The binder covers a loop-rich surface of the tail terminator from Caudoviricetes, where several aspartates lie among small nonpolar residues and lysines project from neighbouring helices. All structures and outcomes described here are computed, and no statement about binding has been tested by experiment.

Target sequence: MTEILLPDPAAARYLKDHLKINMAAKYPDLTYGLRLDGDWTPDAAPALVVFDDSGPVDSAMGGRLIRTRPTLRVVVWSDSLTLSGKIAAYALGQTLSRRAEGFSQILPGTGLLDARDTNNGGIMVSYTVRTRLRVTLVTEP

Starting design, a 94-residue minibinder: SISEREAARIYRRLARRMSVAEATGVLLVIAGYFARSNPRASRRFARQARRLGRHLDPEGMEVLAQRSVRRYADNPEKLRRRLRSADRQARRSQ

Modelled complex:
């Protein structure tokens, strides 16, 4: 019997779900996803999207422990810099101050960065965090 | 333009697929649309939103209510786009 410790591959979904749970009371009009809807416009509700930008893979215990350390990028779209910035700042606080399920560690990456979205319209504000996923024991037959 | 009856019908269809927070948000958007042209309808939708979202953050609801007047009052095309977007998001969340 071989026991292997493997990361869960759903890092972006875990953070997205964590943010949805913890932010819905503050921002009832905010939507959450793993991609921006192709027909999103600035007239729509603000959108929060979590991207998995990938990261290092570590191996230990002769390959019996595999860990990934993905950088996750959170982007908020809306019709205004002020609104996108407020939502992103609150999301960053919820990312760093509350333990999200699925992670053994979440560390700050970049601060807030704003940009105009020339493709979809509206204003984006984004940040990153560096993460380590919790591994689970898998028994190999 | 969009009548109160039509707006209520759209809301009921959307609400079947939404969380309390999302449905409350849609009601506040609709209230904003009516804020100048039909203040009685606006107040009815806002009261329904307050009842449904009684456990949500009052500051966040007020910010959305104020933004909704600014964005949607007397603008049926913007309201229709907003409601279509809500519909697509609700379907994707299922």
């Amino acid at each position: 019997m071989t026991e292997i410790l493997l990361p869960d591959p759903a890092a972006a979904r875990y953070l997205k779900d964590h943010l949805k749970i913890n932010m819905a009371a503050k921002y009832p009009d905010l939507t959450y996803g793993l991609r921006l809807d192709g027909d999103w416009t600035p007239d729509a509700a603000p959108a929060l999207v979590v991207f998995d930008d990938s990261g290092p893979v570590d191996s230990a215990m002769g390959g019996r422990l595999i860990r990934t350390r993905p950088t996750l990028r959170v982007v908020v779209w809306s019709d205004s810099l002020t609104l996108s910035g407020k939502i992103a700042a609150y999301a960053l606080g919820q990312t760093l101050s509350r333990r999200a399920e699925g992670f053994s560690q979440i560390l700050p990456g970049t601060g807030l960065l704003d940009a105009r979205d020339t493709n979809n319209g509206g204003i984006m504000v984004s940040y990153t965090v560096r993460t380590r996923l919790r591994v689970t024991l898998v028994t190999e037959p | 333009s969009i009548s109160e009856r039509e707006a209520a019908r759209i809301y009921r269809r959307l609400a079947r697929r939404m969380s309390v927070a999302e449905a409350t948000g849609v009601l506040l958007v609709i209230a904003g649309y009516f804020a100048r042209s039909n203040p009685r309808a606006s107040r009815r939708f806002a009261r329904q939103a307050r009842r449904l979202g009684r456990h949500l953050d009052p500051e966040g609801m007020e910010v959305l209510a104020q933004r909704s007047v600014r964005r949607y009052a007397d603008n049926p095309e913007k309201l229709r786009r907003r409601l279509r977007s809500a519909d697509r998001q609700a379907r994707r969340s299922q």

In the starting model, binder helices 4 and 5 present arginines to target D29, D37, D39, D43 and D79. Binder helix 2 and the loop leading into helix 4 meet the target between A24 and P28. Each variant carries one substitution in the binder and is compared with the baseline, the best design up to that point.

The R71Y variant is predicted to engage the target less strongly than the starting design does. Binder R71, on helix 4, forms salt bridges with target D43 and D79 and a hydrogen bond to the backbone of P42. With tyrosine here, the binder cannot be placed reliably on the target. A neutral ring cannot supply those charge pairs, which probably accounts for the decline.

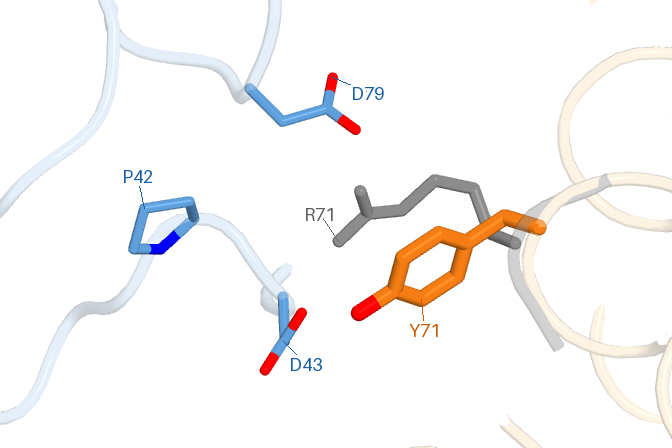
R71Y laid onto the baseline pose, with the old side chain in gray, the new one in orange and target P42, D43 and D79 in blue. The close-ups each come from a single predicted structure, whose polar contacts are dashed; some don't hold up in repeat predictions, and the text doesn't count them.

If the binder undergoes D57W, the complex is expected to form less readily. Binder D57 lies in a loop, where its backbone hydrogen-bonds to that of target A25 and its side chain pairs with target K26. The tryptophan variant yields no dependable model of the complex, so the loss of charge and the added bulk both remain possible causes.

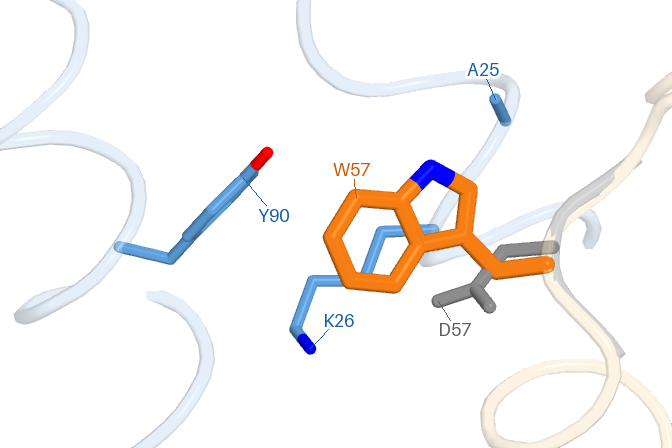
The D57W substitution with target A25, K26 and Y90.

With R92N, predicted binding is essentially unaffected, and the baseline is kept. On helix 5, binder R92 forms a salt bridge with target D37 but also sits near the like charge of target R35. Asparagine makes no persistent contact. Elsewhere, binder Q89 gains a hydrogen bond to the backbone of target Y32, and binder A21 loses contact with target P28. These gains and losses may roughly cancel.

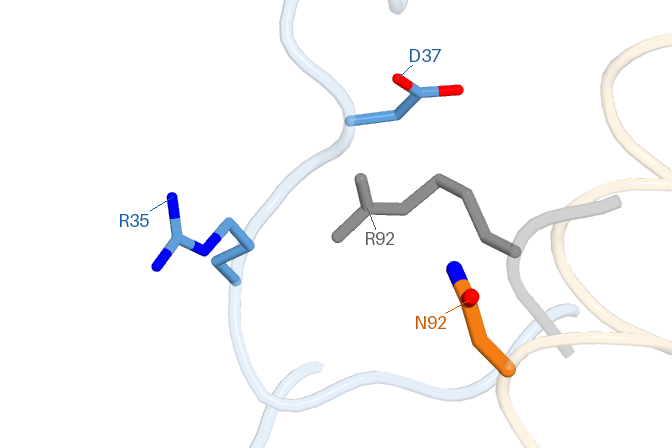
The R92N substitution with target R35 and D37.

The S85R variant, built from the same baseline, is modelled as the weaker binder. Binder S85, on helix 5, rests against target A44, whereas the arginine variant has no well-defined position on the target. Although aspartates lie nearby, there may be too little room against this target loop for so long a side chain.

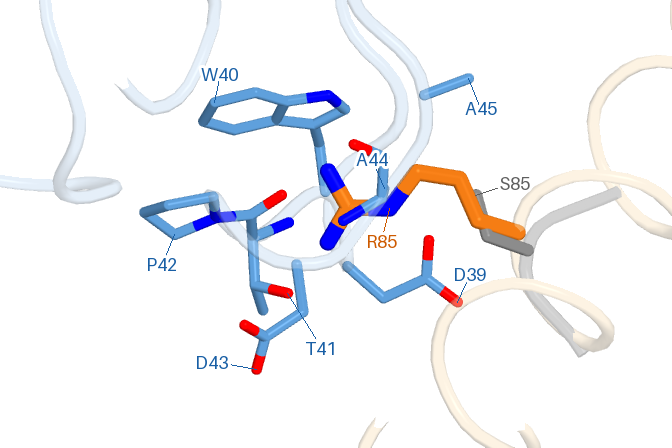
S85R laid onto the baseline pose, with target residues D39 through A45.

The Q89S variant is predicted to engage the target about as strongly as the baseline does and is not carried forward. Glutamine and serine at this helix 5 position both lie against target T31, suggesting that the longer amide side chain adds little.

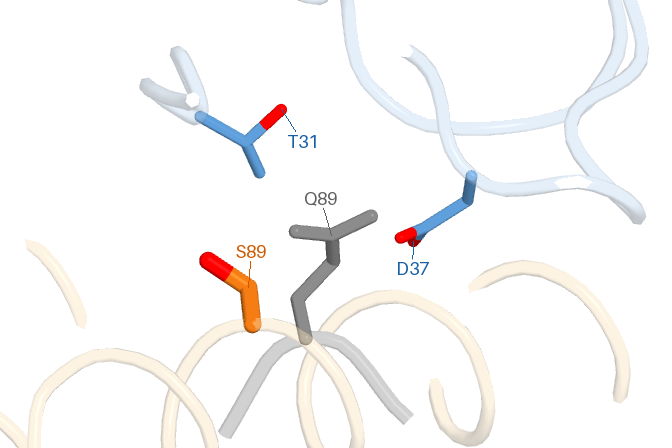
The Q89S substitution with target T31 and D37.

When the binder carries A21M, the complex is expected to form less readily. The methyl group of binder A21, on helix 2, fits against target A24 and P28. Methionine leaves the placement of the binder uncertain. It is also nonpolar, so size is the likelier difficulty at a point where the chains already approach closely.

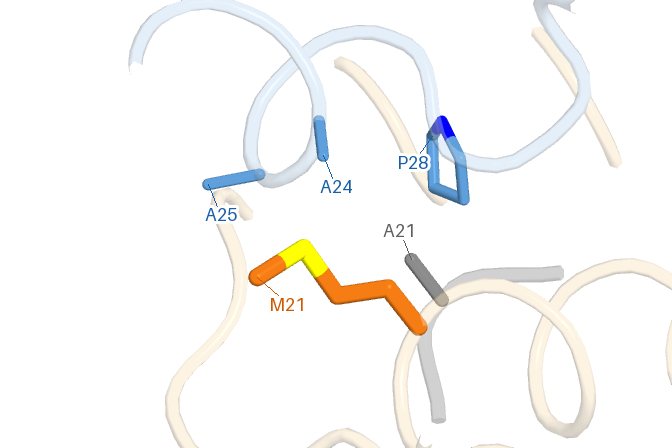
The A21M substitution with target A24, A25 and P28.

In the case of R82F, predicted binding suffers. Binder R82, on helix 5, lies along target A44 and A45 and forms a salt bridge with target D29. No reliable arrangement of the complex emerges with phenylalanine. A ring could in principle cover the alanines, but arginine's flexible stem and charged tip appear better matched to this mixed surface.

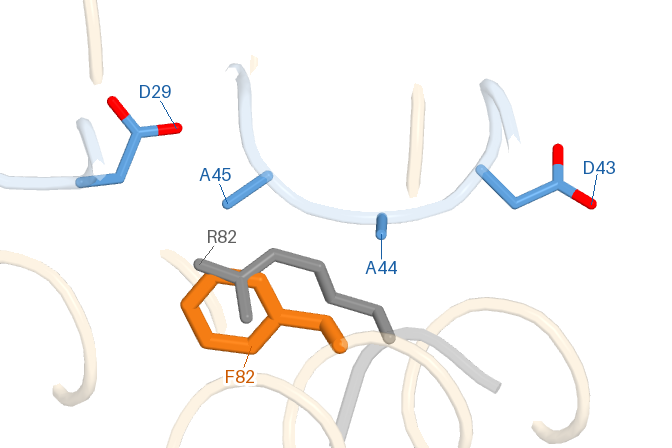
The R82F substitution with target D29, D43, A44 and A45.

The V63E variant, still built from the starting design, is by far the stronger binder in the prediction and becomes the baseline. Binder V63, on helix 4, has no persistent target contact, and the glutamate only grazes target L83. The larger change is among the binder's arginines: R67 exchanges target D79 for D29, R71 loses its salt bridge with target D43, and R82 loses its own with D29. The new negative charge, a helical turn from R67, may favor this rearrangement, but its direct contact does not explain so large a gain.

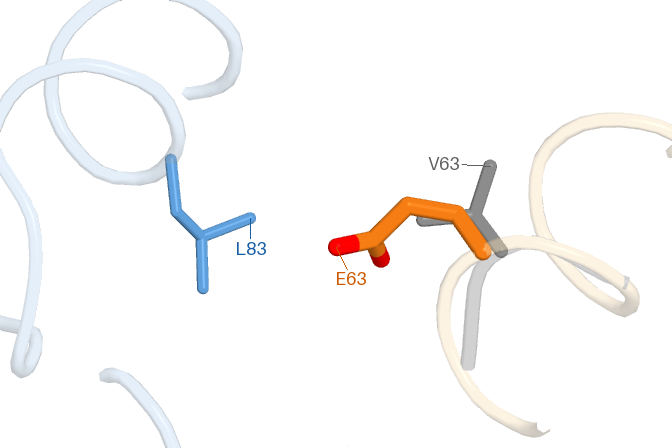
The V63E substitution with target L83.

The R67H variant is predicted to engage the target far less strongly than the new baseline does. Binder R67, on helix 4, pairs with target D29 and leans on L83, whereas histidine only brushes target D79 and L83. Binder E63 and R82 gain salt bridges with target K86 and D29, respectively, and binder R81 settles against target D43, while binder A21 loses target A24. The added contacts apparently cannot compensate for a shorter, largely neutral side chain at position 67.

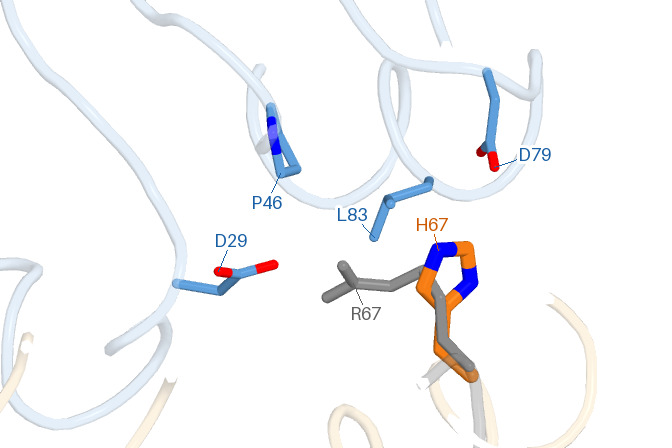
The R67H substitution with target D29, P46, D79 and L83.

If the binder undergoes A21S, the complex is expected to form about as readily, and alanine is retained. Serine preserves the contacts with target A24 and P28. Taken with the methionine result, this suggests that small size matters more here than strictly nonpolar character.

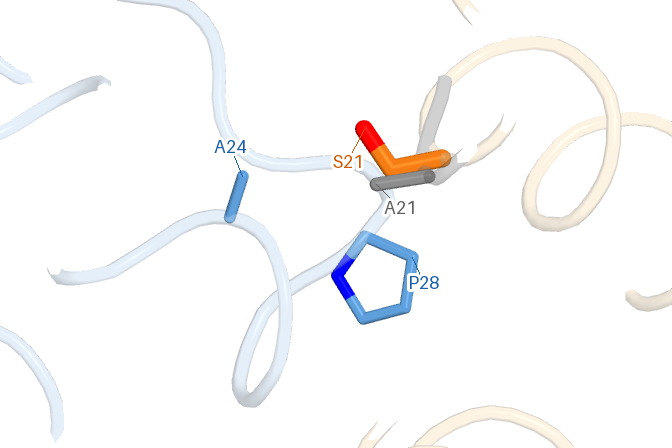
The A21S substitution with target A24 and P28.

With K78N, computed binding suffers. Binder K78, on helix 5, lies against target D43, which asparagine scarcely reaches. Although the lysine forms no salt bridge in the model, both its length and its positive charge plausibly suit this acidic loop.

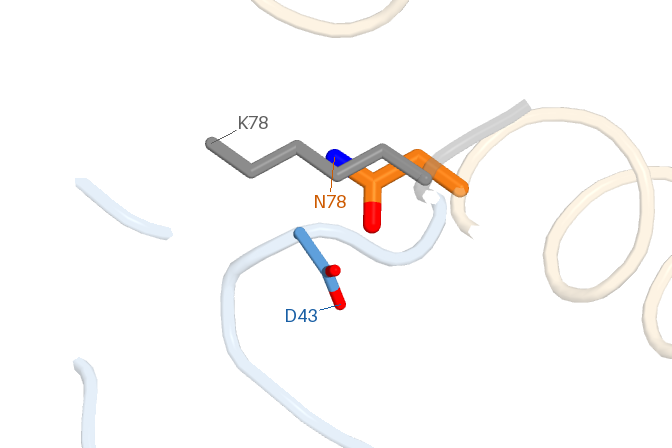
The K78N substitution with target D43.

The E59A variant is modelled as neither clearly stronger nor weaker than the baseline, which stands. Alanine removes the salt bridge between binder E59, on helix 4, and target K26, and binder D57 also loses its close packing with that lysine. The E59 pair seems to contribute little, as is common for charge pairs that compete with water.

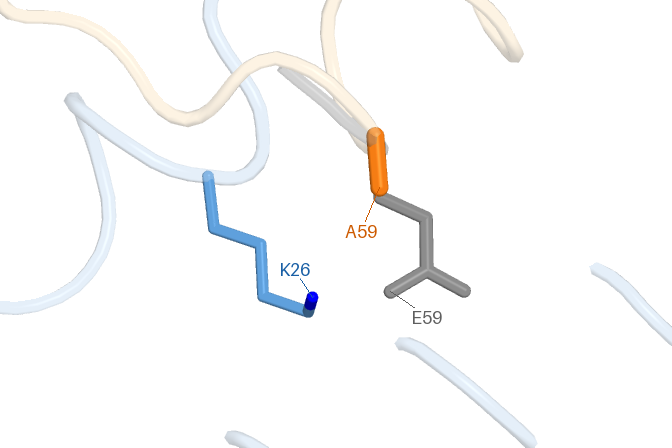
The E59A substitution with target K26.

The E22H variant is predicted to engage the target more strongly than the baseline does, and the substitution is carried forward with V63E. Binder E22, on helix 2, makes only glancing contact with target K20 and P28. Histidine sits against target D29 and hydrogen-bonds to the backbone of L30. Binder R81, S85 and R88 also gain packing against target D43, A44 and D39, respectively, while binder A21 loses target A24. The benefit may come from the new hydrogen bond together with the removal of a negative charge near target D29.

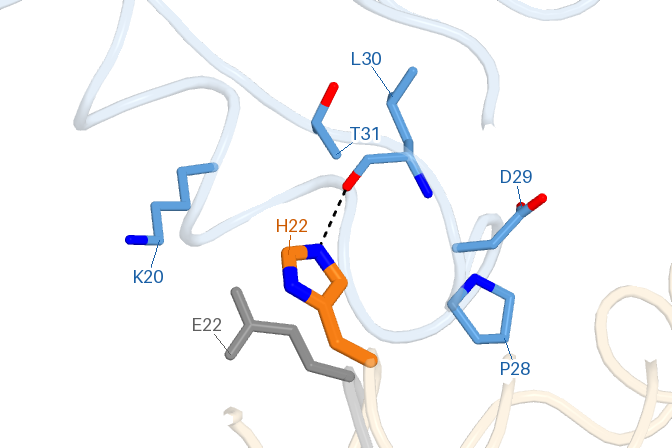
The E22H substitution with target K20, P28, D29, L30 and T31.

When this baseline undergoes R67S, the complex is expected to form far less readily. Serine keeps neither the arginine's salt bridge with target D29 nor its contact with L83, and binder L64 loses contact with target P28. Binder R82 again pairs with D29, as it does in R67H, which suggests that a salt bridge from helix 5 is no replacement for what R67 provides.

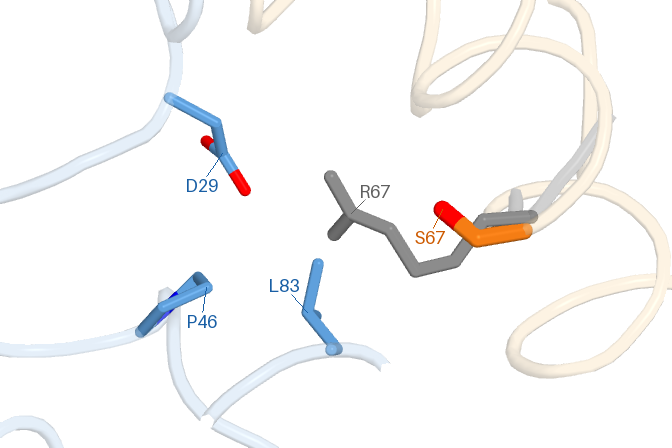
The R67S substitution with target D29, P46 and L83.

In the case of V26H, predicted binding improves, and the substitution joins V63E and E22H in the baseline. Neither valine nor histidine at this helix 2 position makes lasting contact with the target. However, binder H22 gains a hydrogen bond between its backbone and that of target P28, and binder R82 recovers its salt bridge with target D29, now alongside R67. The effect appears indirect, perhaps a shift in how helix 2 sits, and the contacts do not reveal its mechanism.

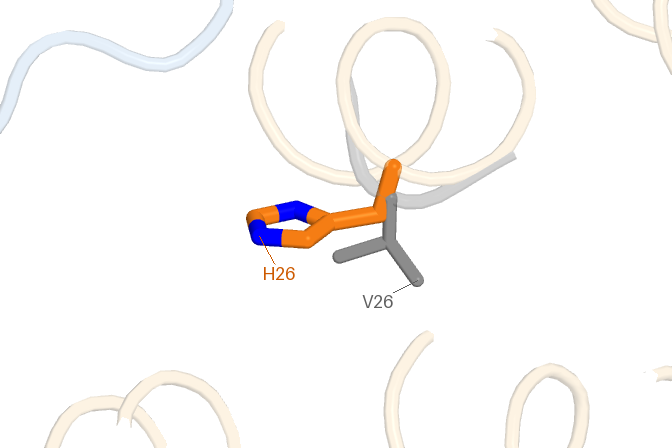
The V26H substitution, with no target residue close enough to be drawn.

The E59D variant, built from the updated baseline, is modelled as neither appreciably stronger nor weaker and is not adopted. Aspartate keeps the charge but is shorter by a methylene group, and the salt bridge with target K26 dwindles to a marginal contact. As with alanine, the result implies that this pair is dispensable.

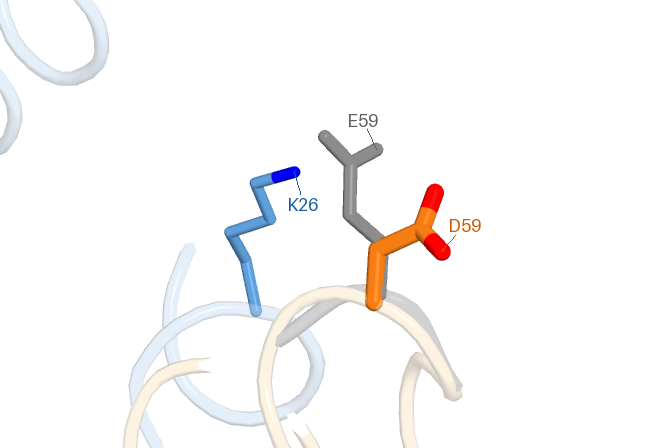
The E59D substitution with target K26.

The R92K variant is predicted to engage the target about as strongly as the baseline does, so arginine stays. In this baseline, binder R92 both rests against target D37 and forms a salt bridge with it, and lysine keeps only the salt bridge. Conserved charge need not be the explanation, since asparagine is also tolerated here in the starting design.

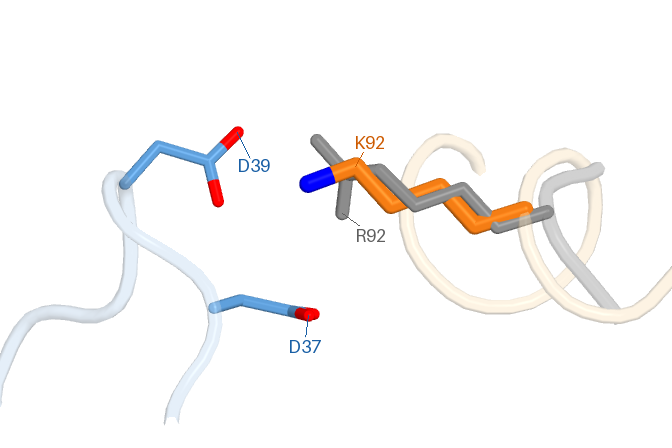
The R92K substitution with target D37 and D39.

If the binder undergoes R67F, the complex is expected to form far less readily. Phenylalanine maintains the contact with target L83 but cannot form the salt bridge with target D29. Histidine, serine and phenylalanine differ widely in size and polarity, yet all lose that pair and all fare much worse, which points to the arginine's charge and reach as the important features.

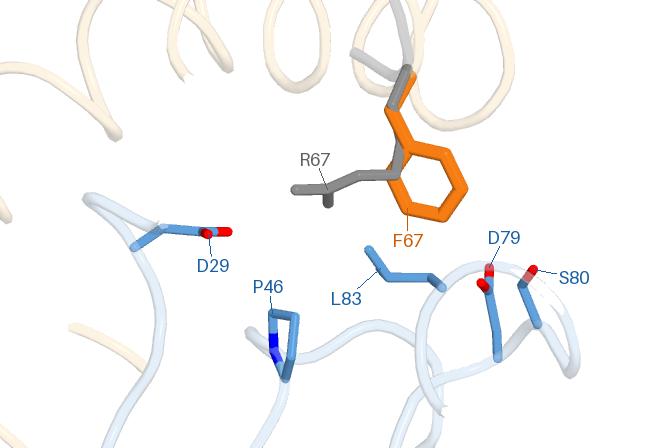
The R67F substitution with target D29, P46, D79, S80 and L83.

The best design of the series combines E22H, V26H and V63E. It is predicted to bind far better than the starting design, and its interface is modelled with confidence. In this model, binder E63 forms a salt bridge with target K86, a contact not seen when V63E is first introduced.

Final design: SISEREAARIYRRLARRMSVAHATGHLLVIAGYFARSNPRASRRFARQARRLGRHLDPEGMEELAQRSVRRYADNPEKLRRRLRSADRQARRSQ

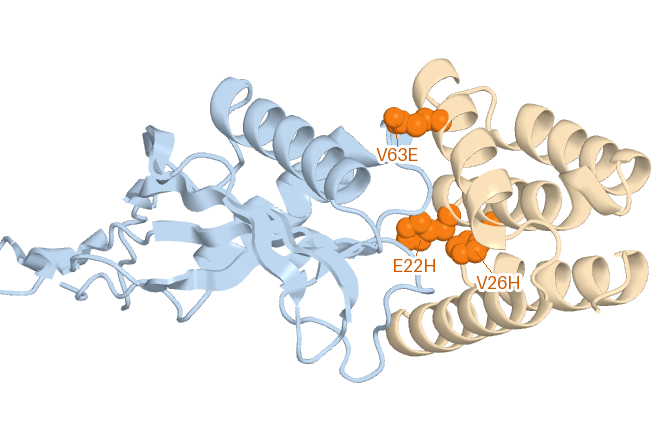
The whole final complex, with the target in pale blue, the binder in pale orange and the side chains that differ from the start as orange spheres.

Against this target, the predictions favor long, positively charged side chains placed to reach particular aspartates. The clearest case is binder R67, which pairs with target D29 while lying against L83. Binder R71 at target D79 and the P42 backbone, binder R82 at target D29, A44 and A45, and binder K78 at target D43 also appear to carry the interface. Acidic binder residues are favored at position 57, beside target K26, and at position 63, near target K86. On binder helix 2, histidine is preferred at position 22, where it hydrogen-bonds to the target backbone, and at position 26, where it seems to act indirectly.

The predictions also favor small side chains where the chains meet closely: alanine or serine at binder position 21, against target P28, and serine at position 85, against target A44. Binder positions 59, 89 and 92 tolerate the substitutions tried, even where a salt bridge is lost. The changes to avoid, according to the models, are added bulk at binder positions 21, 57 and 85 and replacement of the basic residues at 67, 71, 78 and 82 with aromatic or short neutral side chains.